User: What surface does this minibinder cover on its target, an RNA-binding S4 domain-containing protein from Thermotogales?

Target: MRIDKFLKLSGLIKRRKVSQEMIKAKMVKRNGITLKAGSRISEGDVLEIEFYNKRLKIRVKNLDPKKPEYEVLEETRVWSDSP

Starting binder: HEEEEELSEEELRGYYMLLKEALEAEDYVEAINILRLMGKSEKQIKVILHGMLGIPKKDVNRFLKEGRKRFESPKERERIKKLADEYNKRLAAQ

Modelled complex:
């Protein structure tokens, strides 16, 4: 499965175009390596995704064409909501 | 290519707090220059503002141009750095 499709279908990123732009901007790594546009992923891959307000580390659980699944390994919030 | 070691995770916390405030105030020119000091490229900044935050591309380009003008001033860069350092000192005191 293409990584941009996985990010969209899994619900991690709402729009596929945004997924493509994030990959082009080197904001997604697979197993510690920056991905190229159009890259594919496999079950068991570890993805690191940089958002403006958090960083996620996830493992690909399956690539079901309807419901691809992941597990969150780590989430780093970039700001505090504490008063 | 920027060196990742330039800002530690702890140092970045102050910049993230400034970024949060700038975005809440819809001060996108300020947000852009905060992101520059955090080491983000203009390509990454465009993805954040347009892709993630939904700001129209023409507005993002206008804000980037104005941000570049301000960022040329060492006084502007030091102002932001000082504010980020003040946040970090306050966080460390807790």
């Amino acid at each position: 499965m293409r990584i941009d499709k996985f990010l969209k279908l899994s619900g991690l990123i709402k729009r596929r175009k945004v997924s493509q732009e994030m990959i082009k901007a080197k904001m997604v790594k697979r197993n510690g390596i920056t991905l190229k546009a159009g890259s594919r992923i496999s079950e068991g891959d570890v993805l690191e995704i940089e958002f403006y307000n958090k960083r996620l580390k996830i493992r690909v659980k399956n690539l079901d064409p309807k419901k691809p699944e992941y597990e969150v390994l780590e989430e780093t919030r970039v700001w505090s909501d504490s008063p | 290519h920027e060196e990742e070691e330039e800002l530690s995770e702890e140092e970045l916390r102050g910049y993230y707090m400034l970024l949060k405030e700038a975005l809440e105030a819809e001060d996108y020119v300020e947000a852009i220059n905060i992101l520059r000091l955090m080491g983000k490229s203009e390509k990454q900044i465009k993805v954040i503002l347009h892709g993630m935050l939904g700001i129209p591309k023409k507005d993002v380009n206008r804000f980037l141009k104005e941000g570049r003008k301000r960022f040329e001033s060492p006084k502007e860069r030091e102002r932001i750095k000082k504010l980020a350092d003040e946040y970090n000192k306050r966080l460390a005191a807790q």

Advisor: It covers a largely hydrophobic patch formed by target M22, A25, M27, F51 and Y52, mainly using its helix 3. Its helix 1 lies against target V78 and W79. All structures and outcomes here are computed predictions, untested by experiment.

User: If the binder carries M17Q/K43L, does it lose grip on the target?

Advisor: No, its predicted grip tightens, and this becomes the reference, the best design so far and the base for further mutations. Position 17 stops packing on target W79. L43 keeps contact with target A25 but gives up lysine's contacts with target K24, including a backbone hydrogen bond. These losses don't explain the gain.

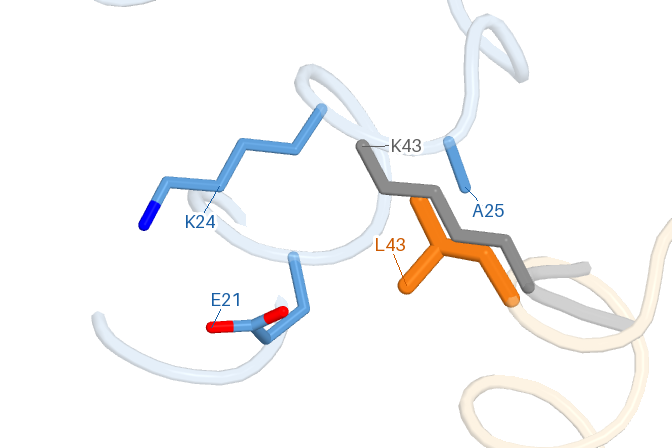
K43L beside target E21, K24 and A25, with the old side chain gray, the new one orange and target residues blue. Here and below, any dashes link polar atoms that lie close in one sampled model; the text counts only contacts that most of the models share.

User: Is E9W/Y16I/I48W likely to make the binder stickier?

Advisor: No, it is predicted to be far less sticky. W9 has no stable partner, and I16 keeps tyrosine's contacts. W48 reaches target E50 and F51 as well as M27 and Y52, while binder M52 loses those last two. The bulky ring may crowd its neighbour.

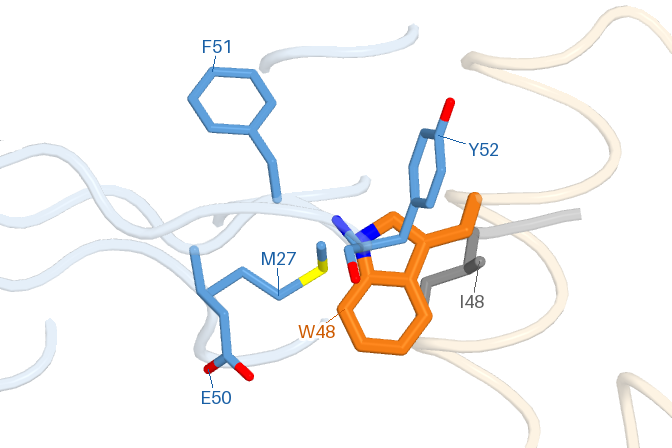
I48W with target M27, E50, F51 and Y52.

User: Would K20A/L43Q/L53F hurt the binder's grip?

Advisor: Yes, modelled binding weakens greatly. A20 loses target D81, Q43 adds a hydrogen bond to the target K24 backbone, and F53 stays on target Y52. The binder shifts, taking L19 off target W79 and M52 off target M27 and Y52, which plausibly outweighs the new bond.

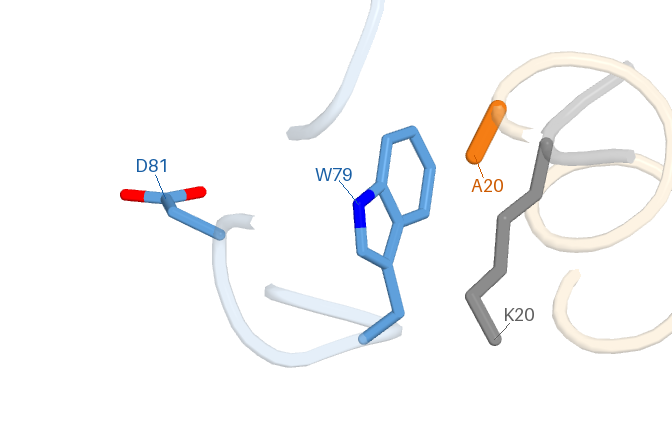
K20A with target W79 and D81.

User: How would you describe the impact of K40W/V47I/M52L on binding?

Advisor: Strongly negative, the predictions say. W40 trades a salt bridge with target E50 for packing, while I47 keeps valine's partners. M52 spans target M22, M27, F51 and Y52, but leucine reaches only the last, and binder I48 loses target M27. The shorter, branched side chain may fill this patch poorly.

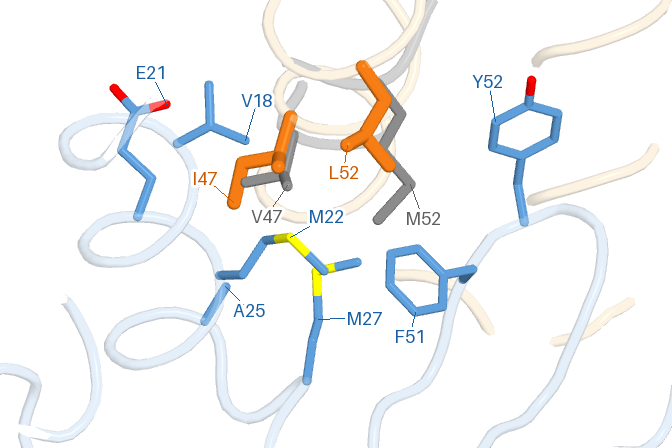
M52L and V47I with target residues including M22, M27, F51 and Y52.

User: Would an E4G/L19Y/K20G variant lose grip?

Advisor: No, its computed grip tightens, making it the reference. Y19 keeps leucine's contact with target W79 and adds packing and a backbone hydrogen bond to target Y52, a bridge that may explain the gain. G20 loses target D81 and only grazes target W79, and position 4 has no lasting contact. Binder Q17 now bonds to the target S80 backbone, and target W79 gains binder L23 while losing binder Y16.

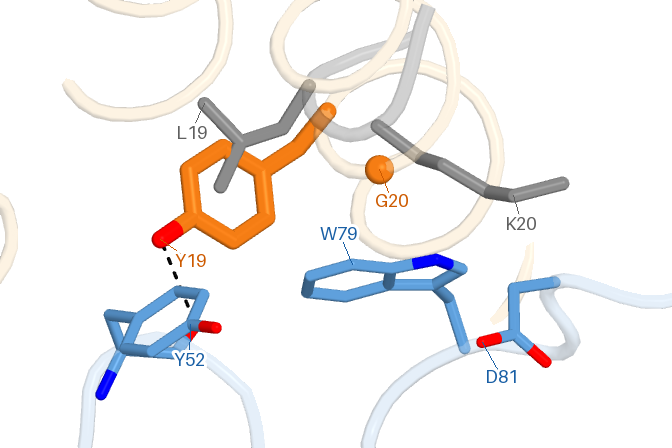
L19Y and K20G with target Y52, W79 and D81.

User: Is Q17A/Y19E likely to be stickier?

Advisor: No, it is expected to be far less sticky. No reliable bound arrangement emerges, so its contacts are unknown. Alanine cannot make glutamine's bond to target S80, and glutamate puts a charge where a ring lies against target Y52 and W79. Either could be costly.

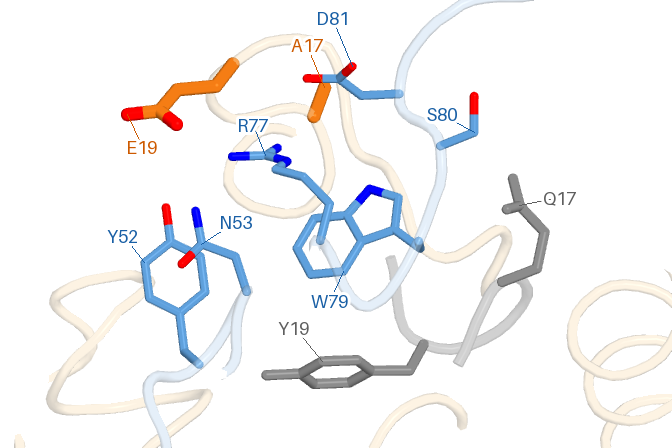
Y19E and Q17A laid onto the reference pose, with target residues including Y52, W79 and S80.

User: Would Q44I/M52A hurt the grip?

Advisor: Yes, predicted binding is much weaker, and the binder's placement becomes uncertain. Isoleucine cannot reproduce Q44's hydrogen bond to the target A25 backbone, and alanine is probably too small to cover the hydrophobic patch under M52.

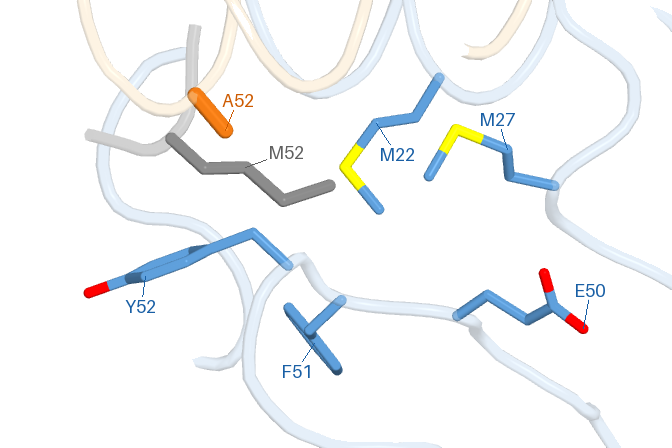
M52A with target M22, M27, E50, F51 and Y52.

User: What impact does Y16M/Q17T have?

Advisor: A negative one, by prediction. M16 still rests on target V78, but T17 loses the bond to target S80 and just brushes target W79, perhaps because threonine is too short. Binder K40 also comes near the similarly charged target R55.

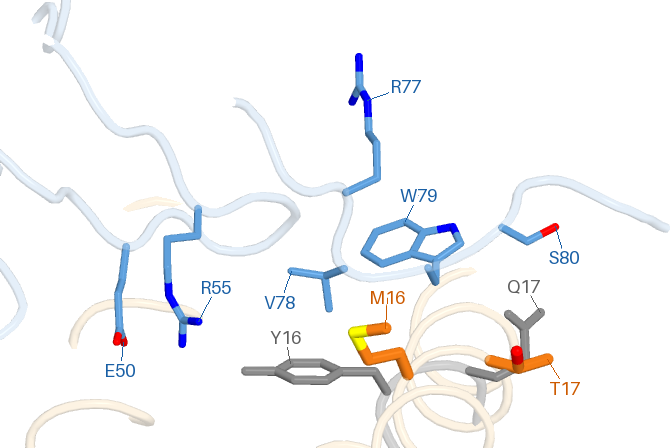
Y16M and Q17T with target residues including R55, V78, W79 and S80.

User: With Y19M/K40R/I48V, would the binder lose grip?

Advisor: Yes, its modelled grip loosens sharply. R40 preserves the salt bridge with target E50, to which binder Y16 adds a hydrogen bond. However, M19 loses tyrosine's hydrogen bond and most of its packing on target Y52 and W79, and V48 no longer reaches target M27. Thinner packing on both helices is a likely cause.

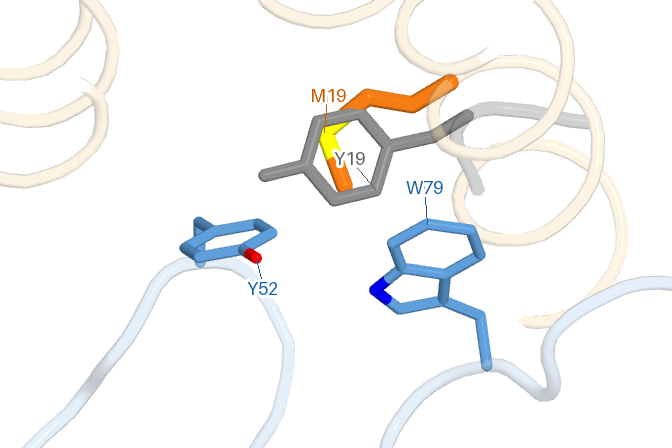
Y19M with target Y52 and W79.

User: Is R13K/I55L/E72A likely to add stickiness?

Advisor: No, predicted binding is about the same, so the reference stays. These positions, in helix 1, a loop and helix 4, have no lasting target contact before or after.

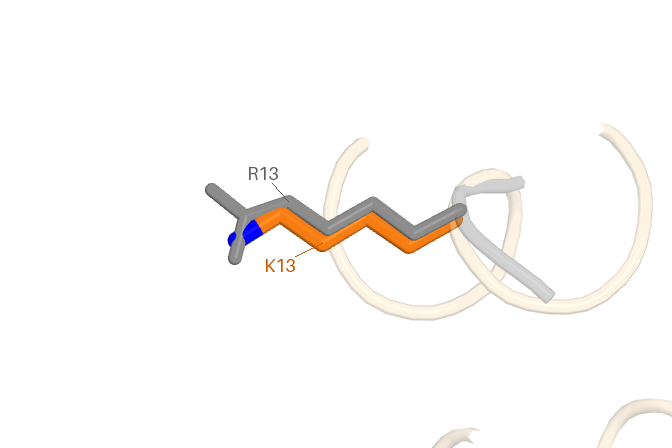
R13K, with no target residue close enough to draw.

User: Would E21F/E72A/K81R hurt the binder's hold?

Advisor: No, binding is expected to hold steady, and the reference is unchanged. None of these binder residues, old or new, steadily engages the target. Binder L43 slips off target K24 at no evident cost.

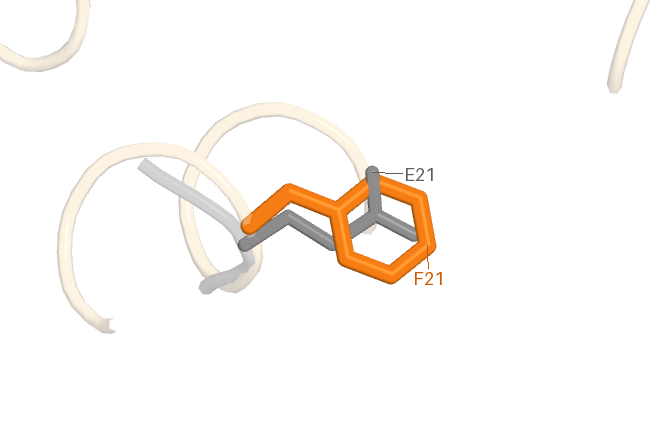
Binder E21F, with no target residue near enough to show.

User: How would you describe the impact of Y19M/E24S/Q44Y?

Advisor: Very negative in the predictions, with no dependable pose to inspect. S24 removes a negative charge near target D81, which might help alone. But the Y19 ring is gone, and tyrosine may be too large for Q44's place against target A25 and M27.

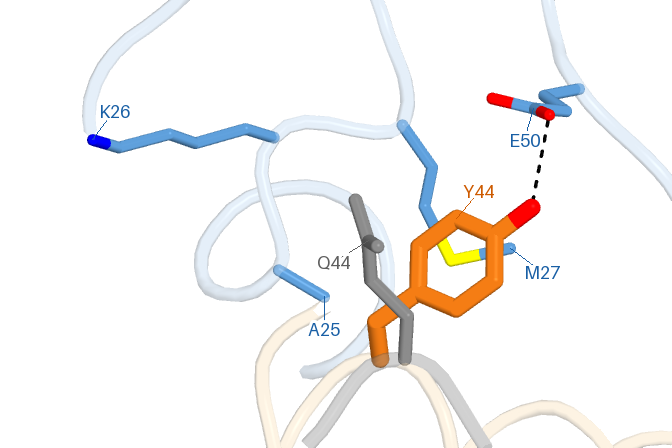
Q44Y with target A25, K26, M27 and E50.

User: If L23V/E24S/L43D were made, would it lose grip?

Advisor: Yes, its computed grip loosens greatly. The binder moves, V23 loses target Y52 and W79, and D43 hardly meets target A25, where leucine packs on target K24 and A25. Losing this hydrophobic cover seems to outweigh any relief from removing E24's charge near target D81.

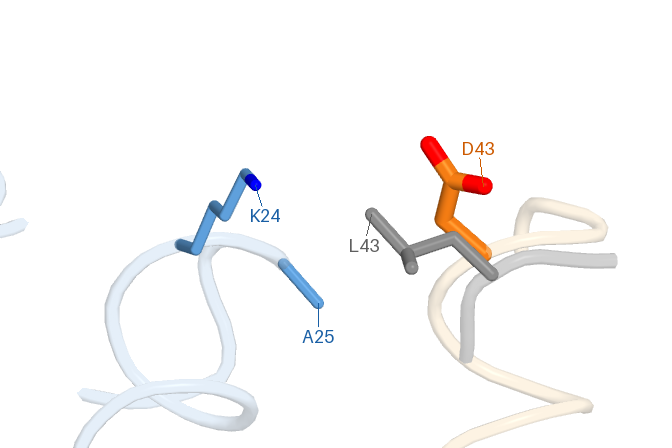
L43D with target K24 and A25.

User: Is Q17E/E24R/M52W likely to make it stickier?

Advisor: No, it is predicted to be less sticky. E17 adds contacts with target W79 and S80, R24 removes the like-charge pairing with target D81, and W52 gains target I13 and V18 while losing target M27. Meanwhile binder Y19 stops packing on target Y52, and binder I48 on target M27. Tryptophan may gain its reach at its neighbours' expense.

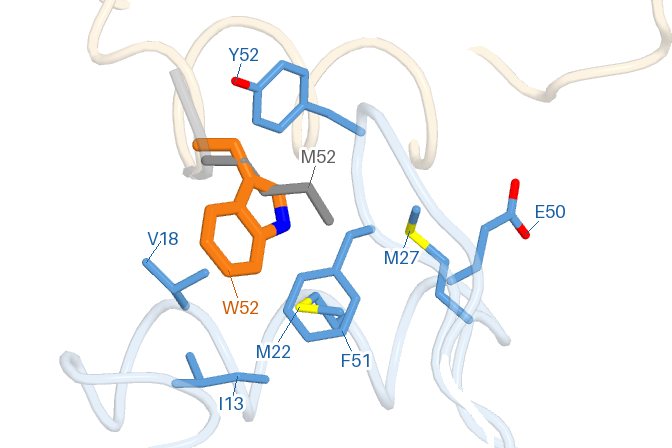
M52W with target residues including I13, V18, M22, M27 and Y52.

User: Would Y16K/L53V hurt the grip?

Advisor: No, modelled binding holds about steady, and the reference stays. K16 still lies on target V78 and V53 on target Y52, suggesting some tolerance at both positions. New contacts from binder Y19 to target V78 and binder E24 to target W79 bring no clear benefit.

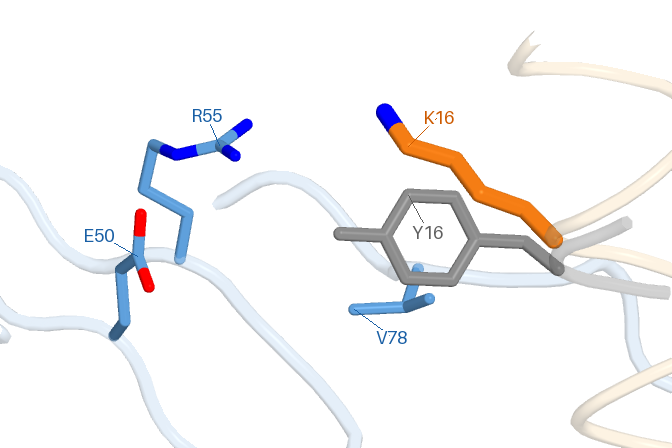
Y16K with target E50, R55 and V78.

User: What is the impact of L43K/M52I/L53R?

Advisor: It is predicted to be strongly negative, and the binder cannot be placed with confidence. Charged side chains replace leucines that rest on target K24, A25 and Y52, and branched isoleucine may lack M52's reach. This trial cannot separate those effects.

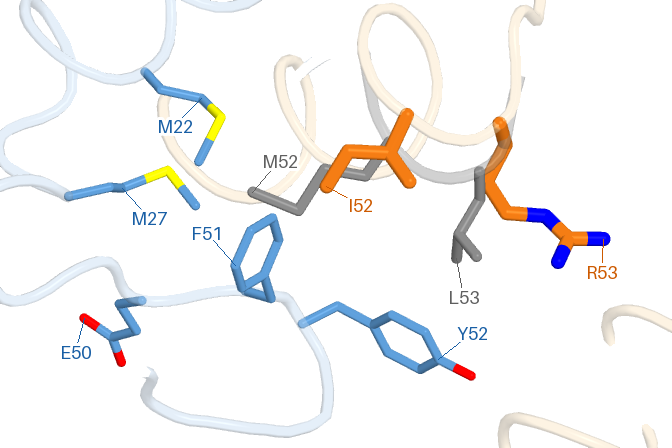
M52I and L53R with target M22, M27, E50, F51 and Y52.

User: Would an R13K/L37Y/Y87E variant lose grip?

Advisor: No, its predicted grip tightens, and it becomes the reference. These positions, in helices 1, 2 and 5, make no stable target contact before or after, and binder M52 loses target M27. The contacts leave the improvement unexplained.

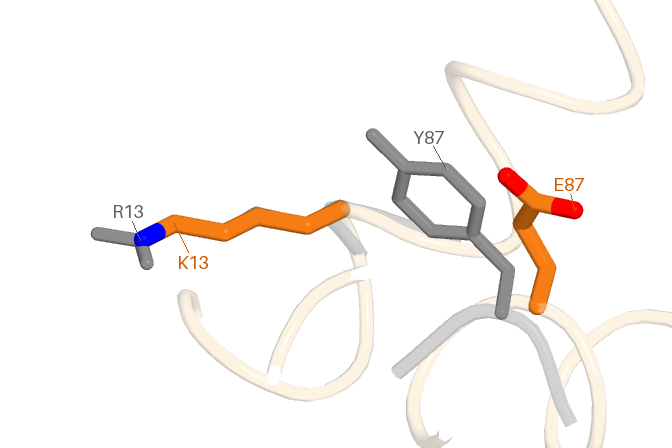
Y87E and R13K, with no target residue close enough to draw.

User: Is Y15P/Y19F/E21F likely to be stickier?

Advisor: No, it is expected to be less sticky. F19 keeps the packing on target Y52 and W79 but lacks the hydroxyl for the backbone hydrogen bond. Binder Y16 and Q17 gain target W79, M52 regains target M27, and E24 leaves target D81, without compensating. Positions 15 and 21 stay off the target, but proline could disturb helix 1, so the hydroxyl may not be the whole cause.

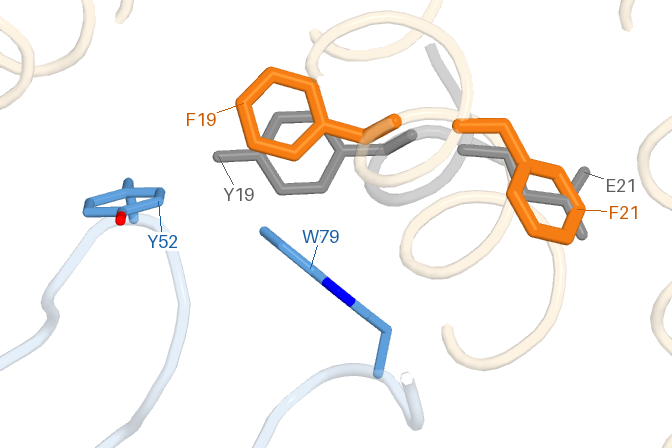
Y19F and E21F with target Y52 and W79.

User: Which design is best overall?

Advisor: The one combining M17Q/K43L, E4G/L19Y/K20G and R13K/L37Y/Y87E. It is predicted to bind far better than the start, with a confidently modelled interface.

Final binder: HEEGEELSEEELKGYYQLYGEALEAEDYVEAINILRYMGKSELQIKVILHGMLGIPKKDVNRFLKEGRKRFESPKERERIKKLADEENKRLAAQ

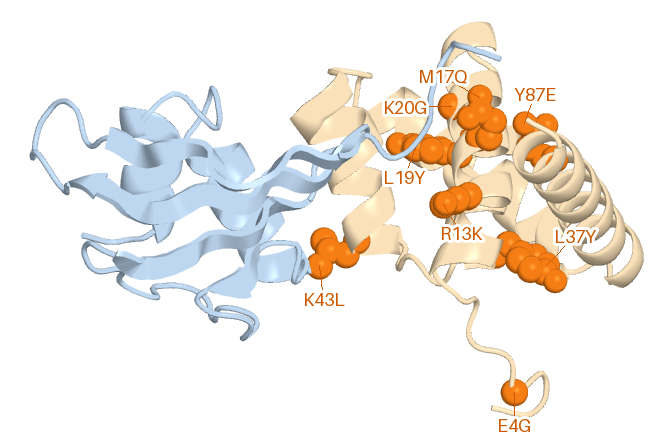
The final complex, with the target pale blue, the binder pale orange and side chains that differ from the start as orange spheres.

User: What does this target want from a binder?

Advisor: The predictions favor closely fitted hydrophobic packing, edged by hydrogen bonds to the target's backbone. Because the mutations come in groups, each position's preference is an inference.

On binder helix 1, they favor tyrosine at 19 and leucine at 23, both against target Y52 and W79, with glycine at 20 and a glutamine at 17 that reaches target S80. On helix 3, they favor leucine at 43 and hydrogen-bonding glutamine at 44 over target A25, medium-sized aliphatic residues at 47 and 48 over target M27, and flexible methionine at 52 against target M22, F51 and Y52. Binder K40 and E9 supply salt bridges to target E50 and R55, though the latter comes and goes. Binder positions 16 and 53 accept lysine and valine together.

The predictions argue against replacing Y19 or M52, enlarging or shrinking I48, giving up Q44's hydrogen bond, or combining a shorter residue at 23 with an acid at 43. They also disfavor bulky rings that add contacts of their own while neighbouring side chains lose theirs.